The target is an ester cyclase from Hymenobacter.

Target sequence: MSTQTEENKAIIRRFNHEGITQGNVATLNELLAPDFVNRTAPAGMDAGPGGMHYFFLHILQPAFTNLQVDILDQVAEGDKVTTRKAIKGLHTGELLGLAPTHRPVTIDVIDIYRLREGRLIEHWGLTTLTDVMNQLTAN

Starting nanobody, numbered sequentially along the chain: QVQLVESGGGLVQPRGSLRLSCAASGFSISKLPMSWYRQAPGKEREMVSTIKIDGSNTNYSDSVKGRFTISRDNAKNTVYLHMNSLKPEDTAVYYCNAAFFYGGPWGQGTQVTVSS

All structures here are computed, and every effect on binding is a prediction drawn from them rather than a measurement.

Trial 1 makes two swaps in the starting nanobody, S28T in CDR1 and K52Y in CDR2. Together they are expected to hurt binding. Neither version can be placed reliably on the target, so no contacts explain the difference. The starting design remains the parent sequence.

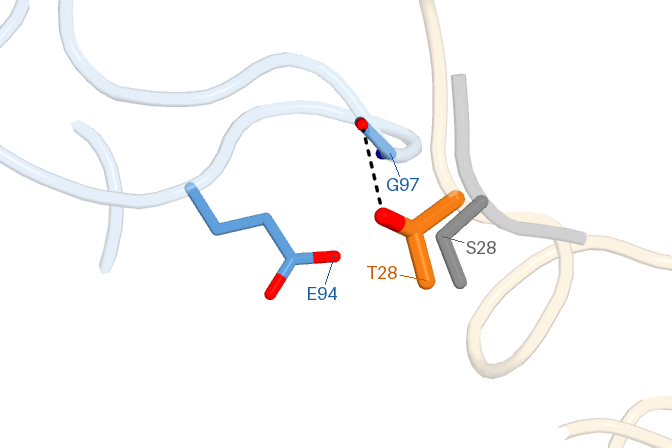
S28T near target Glu94 and Gly97, with the old side chain in gray, the new one in orange and target residues in blue. The close-ups each come from a single predicted structure, whose polar contacts are dashed; the text counts only contacts that most of the models share.

Trial 2 introduces F101P and Y102F in CDR3, and the modelled interaction gets stronger. A defined binding mode now emerges: binder Pro101 rests on target Phe55 and Ile59, while binder Phe102 lies against target Phe55 and the strand residues His123, Gly125 and Thr127. Proline may stiffen the loop, and removing the tyrosine hydroxyl may make the ring easier to bury, but their contributions cannot be separated. Both swaps enter the parent sequence.

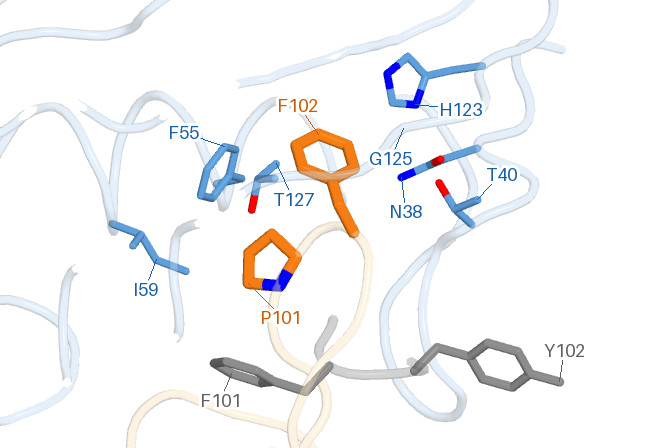
F101P and Y102F near target Phe55, Ile59, His123 and Thr127, with the old binder laid onto the new pose.

Trial 3, F100K in CDR3, is expected to reduce affinity sharply. Binder Phe100 sits against target Leu96, Thr130 and Met133, whereas the lysine variant has no dependable placement. A charged side chain probably suits this largely nonpolar patch poorly. Phe100 stays.

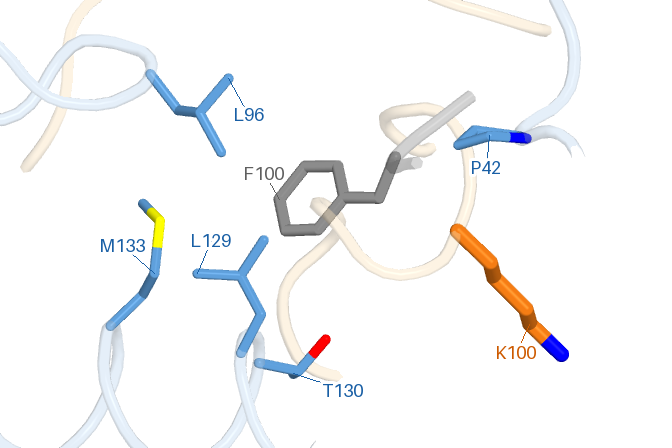
F100K beside target Leu96, Leu129, Thr130 and Met133.

Trial 4 pairs G26T in CDR1 with P101G, giving a much poorer predicted binder. In the parent sequence, Gly26 only grazes target Met133, while Pro101 meets target Phe55 and Ile59. The variant's position is uncertain. Glycine may loosen CDR3 as well as remove the proline's packing surface, though G26T could share the blame. Neither is kept.

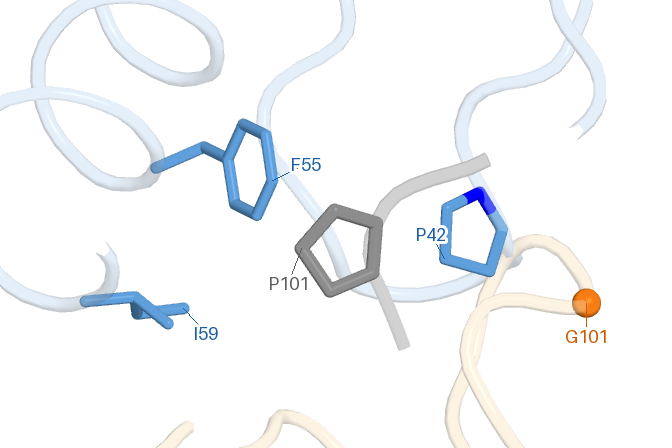
P101G near target Pro42, Phe55 and Ile59, with the variant laid onto the earlier design's pose.

In trial 5, P33K in CDR1 makes the modelled interaction much weaker. Binder Pro33 lies against target loop residues Gly44 and Met45, and with lysine the nanobody no longer docks convincingly. There may be too little room here for a long, charged side chain. The swap is dropped.

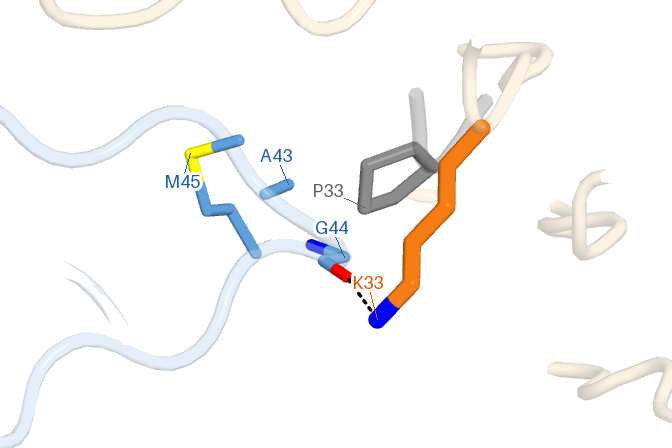
P33K beside target Ala43, Gly44 and Met45.

Trial 6 tests K31Y in CDR1, which is expected to enhance affinity. Binder Lys31 already has a backbone hydrogen bond to target Tyr54 and touches target Leu96. Tyrosine keeps both, adding a hydrogen bond to target Glu94 and packing against target Gly97. A ring with a polar tip seems well matched to this loop, which offers both nonpolar surface and a carboxylate. Elsewhere, binder Gln1 gains a backbone hydrogen bond to target Thr137, and binder Phe100 loses touch with target Thr130. Tyr31 is carried forward.

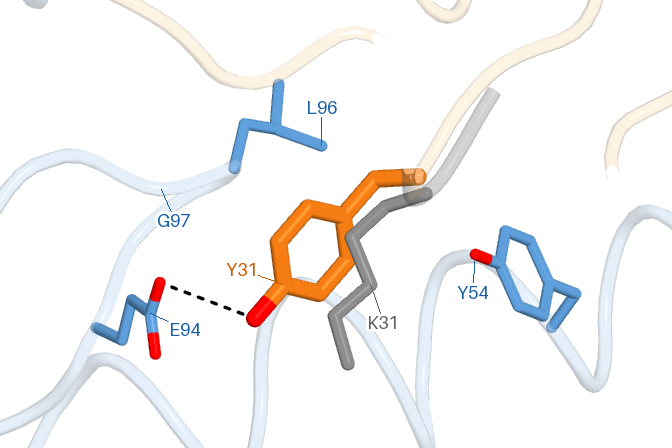
K31Y among target Tyr54, Glu94, Leu96 and Gly97.

Trial 7 combines F102S and G103R in CDR3 and is expected to hurt badly. Binder Phe102 covers target Phe55, His123 and Gly125 through Thr127, while binder Gly103 just brushes target Thr130. After the swaps, no clear binding mode remains. Losing the ring is a plausible cause, but the bulky arginine may also interfere. The parent sequence is unchanged.

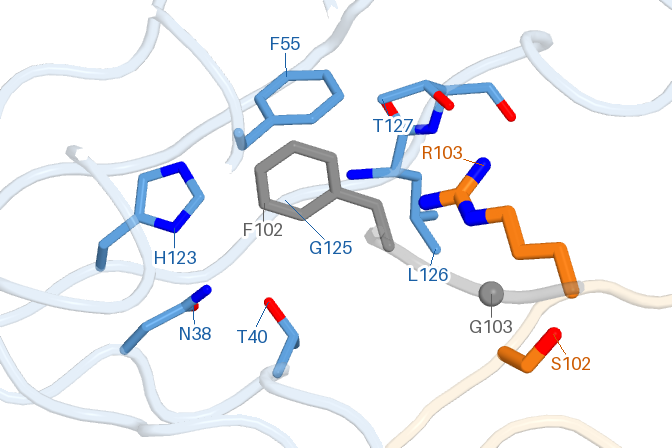
F102S and G103R near target Phe55, His123 and Thr127, with the variant laid onto the earlier design's pose.

Trial 8, S35E in CDR1, yields a poorer predicted binder. Binder Ser35 hardly reaches target Ala43; glutamate packs against it and hydrogen bonds to the target backbone at Ala43 and Gly44. Meanwhile, binder Phe102 loses contact with target Leu126. The new bonds may not repay the cost of stripping water from a carboxylate. Serine is retained.

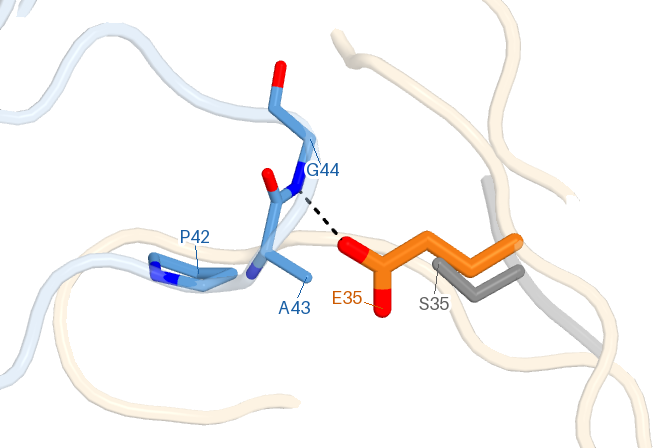
S35E beside target Pro42, Ala43 and Gly44.

Trial 9 makes P33G together with T50S in CDR2, and the pair is expected to help. Where binder Pro33 presses on target Gly44 and Met45, glycine only skims the loop. Binder Ser50 keeps threonine's contact with target Ala43. In CDR3, Phe100 trades target Met133 for Leu129 and Thr130, and Phe102 trades target Leu126 for Asn38. Smaller residues facing the loop may let CDR3 settle more favorably, although neither swap is tested alone. Both join the parent sequence.

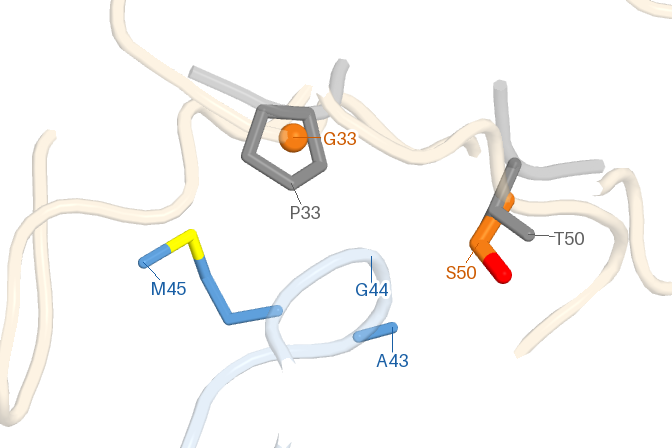
P33G and T50S near target Ala43, Gly44 and Met45.

With F27M in CDR1, trial 10 leaves predicted affinity essentially unchanged. Either side chain makes only glancing contact with target Leu96 and Met133, suggesting a peripheral position. Contacts gained elsewhere, including a hydrogen bond from binder Gln1 to target Asn134, bring no clear benefit. Phe27 stays.

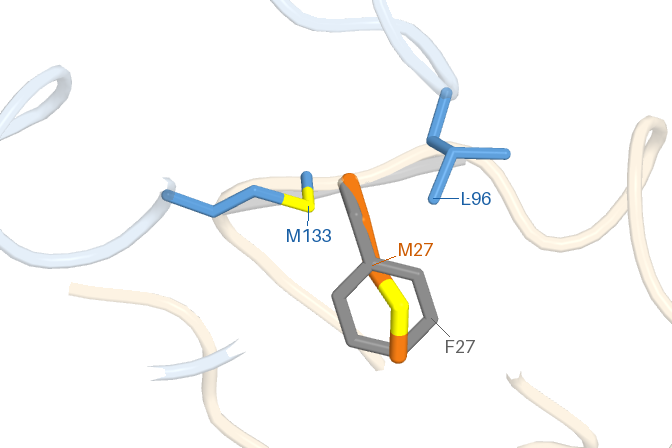
F27M near target Leu96 and Met133.

Trial 11 repeats F27M alongside P101I, and the modelled interaction gets far weaker. Binder Pro101 rests on target Phe55, but the variant cannot be positioned with confidence. Because F27M alone is neutral, P101I is the likely cause. Isoleucine is nonpolar too, so proline's compact shape or backbone constraint seems to matter, consistent with trial 4. Both swaps are discarded.

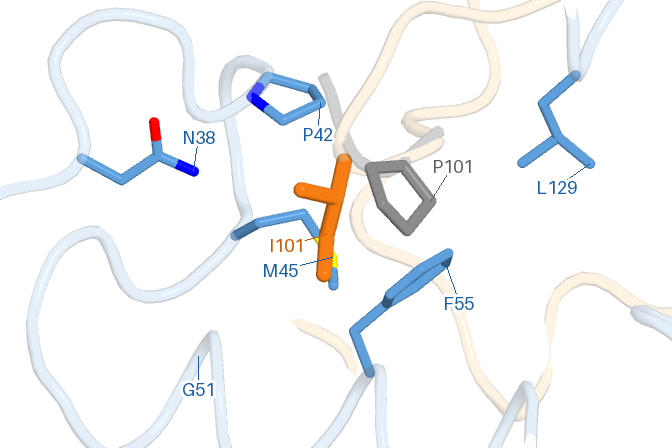
P101I among target Pro42, Met45, Phe55 and Leu129.

Trial 12, G33L, is expected to reduce affinity greatly. Binder Gly33 lightly touches target Ala43 through Met45, and leucine leaves the complex without a trustworthy arrangement. Since lysine also fares poorly here, while proline and glycine are accommodated, size is a likelier obstacle than charge. Glycine remains.

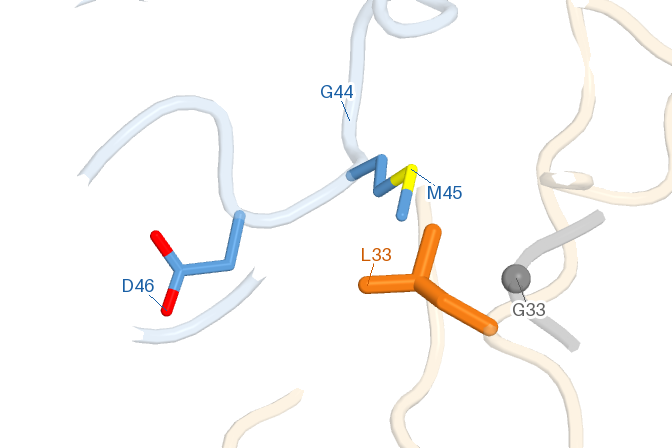
G33L beside target Gly44, Met45 and Asp46.

Trial 13 brings in G26M and K52Y, producing a better predicted binder. Binder Gly26 and Lys52 make only marginal contacts, whereas Met26 packs against target Thr137 and Tyr52 against target Gly44 and Asp46. Binder Pro101 also gains target Met45, while binder Val2 loses its packing on target Asn134. The new side chains may fill space at the interface edges, with the credit undivided. K52Y also appears in the unfavorable trial 1, but with another partner swap and no established binding mode. Both swaps pass into the parent sequence.

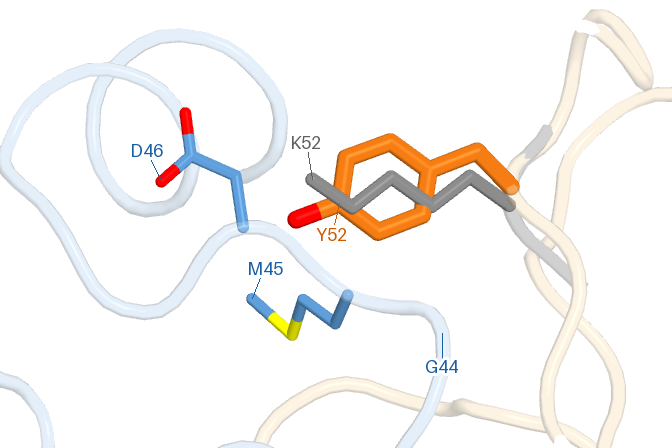
K52Y beside target Gly44, Met45 and Asp46.

In trial 14, A99W in CDR3 is expected to hurt considerably. Binder Ala99 touches target Pro42, and tryptophan extends that contact to Gly44 and Met45. However, binder Ser50 loses target Ala43, and binder Phe100 loses target Thr130. The large ring may wedge the surfaces apart, gaining contacts at its neighbors' expense. Alanine is kept.

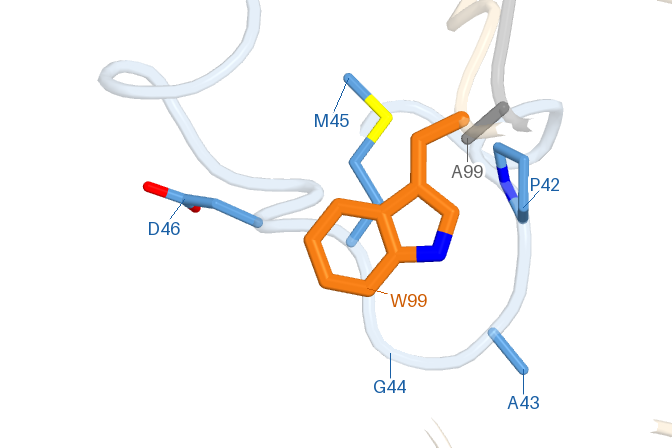
A99W along the target loop from Pro42 to Asp46.

Trial 15 tests Y31I, and the result is a far poorer predicted binder. Isoleucine preserves the backbone hydrogen bond to target Tyr54 and the contact with Leu96. It lacks tyrosine's hydrogen bond to target Glu94 and its packing on Ile59 and Gly97. As in trial 6, the ring's reach and hydroxyl appear valuable, and Tyr31 stays.

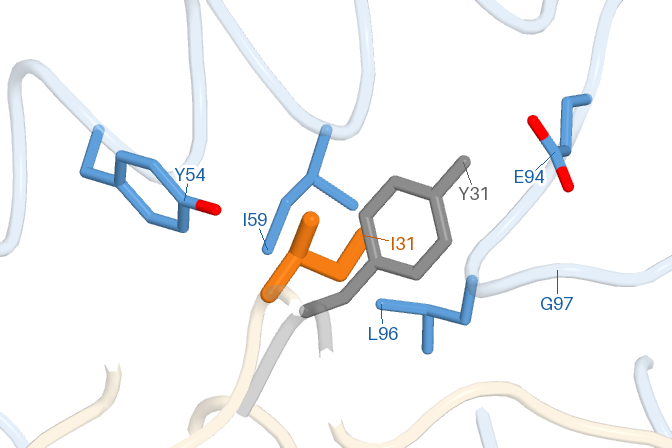
Y31I among target Tyr54, Ile59, Glu94, Leu96 and Gly97.

With G55P in CDR2, trial 16 strengthens the modelled interaction. Neither residue makes lasting contact with the target, so direct contacts do not explain the gain. Nearby binder Tyr52 does pick up target Met45, and proline may help by restricting the shape of CDR2. Pro55 joins the parent sequence.

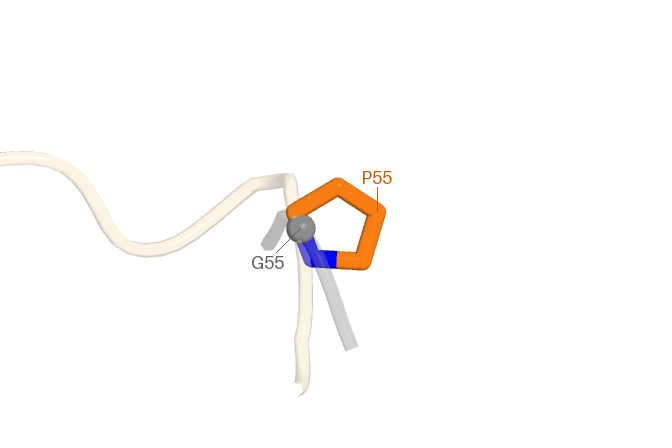
G55P, with no target residue close enough to be drawn.

Trial 17 combines S35T and F102N, which together are expected to reduce affinity substantially. Binder Thr35 keeps serine's contact with target Ala43 and adds a hydrogen bond to its backbone. Binder Asn102 bonds to the target backbone at Gly125 and Thr127 and touches Leu126, but gives up phenylalanine's broad packing, including target Asn38, Met52, Phe55 and His123. Among other shifts, binder Pro101 loses target Met45 and Ile59. Hydrogen bonds probably cannot replace the buried ring, though S35T may contribute to the decline. Neither swap is adopted.

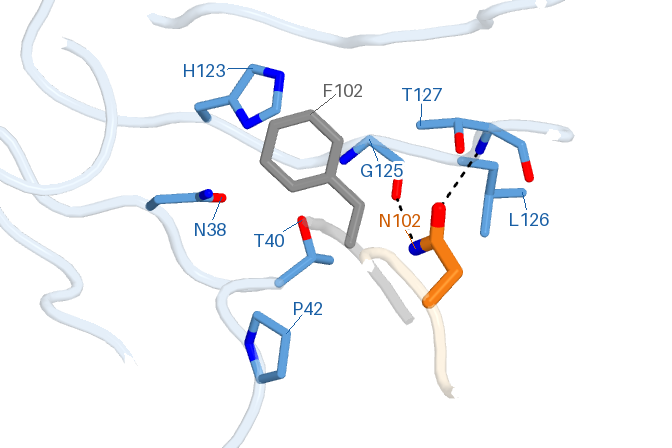
F102N near target Asn38, His123, Gly125, Leu126 and Thr127.

The best design overall comes from trial 16 and carries G26M, K31Y, P33G, T50S, K52Y, G55P, F101P and Y102F. It is a far better predicted binder than the start, with a confidently modelled interface.

Final sequence: QVQLVESGGGLVQPRGSLRLSCAASMFSISYLGMSWYRQAPGKEREMVSSIYIDPSNTNYSDSVKGRFTISRDNAKNTVYLHMNSLKPEDTAVYYCNAAFPFGGPWGQGTQVTVSS

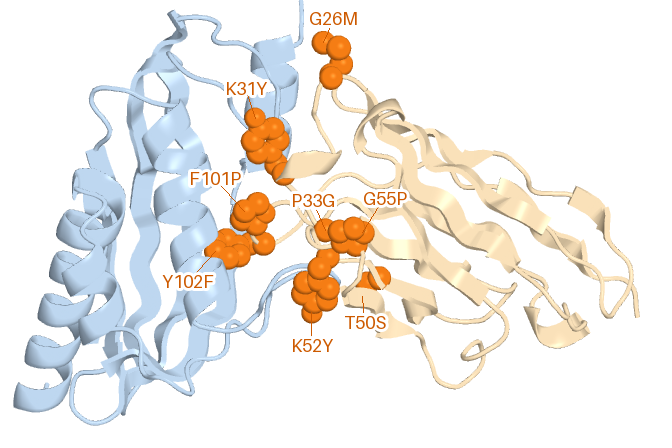
The whole final complex, with the target in pale blue, the binder in pale orange and side chains that differ from the start as orange spheres.

Against this target, the predictions favor a nonpolar CDR3 core of two aromatic rings flanking a proline. Binder Phe100 meets target Leu96, Leu129 and Thr130; binder Pro101 meets target Met45, Phe55 and Ile59; and binder Phe102 spans target Asn38, Met52, Phe55 and the strand from His123 to Thr127. In CDR1 they favor Tyr31, which both packs on the target's Leu96 loop and hydrogen bonds to its Glu94.

Facing the target loop from Pro42 to Met45, the models prefer small binder residues: Gly33, Ser35, Ser50 and Ala99. Larger ones fit at the edges, as binder Met26 and Tyr52 jointly suggest, and Pro55 is favored without contacting the target. The predictions argue against bulk at binder positions 33 and 99, glutamate at 35, lysine at 100, replacing Pro101, and exchanging Phe102 for a small polar residue, even where such swaps add contacts or hydrogen bonds.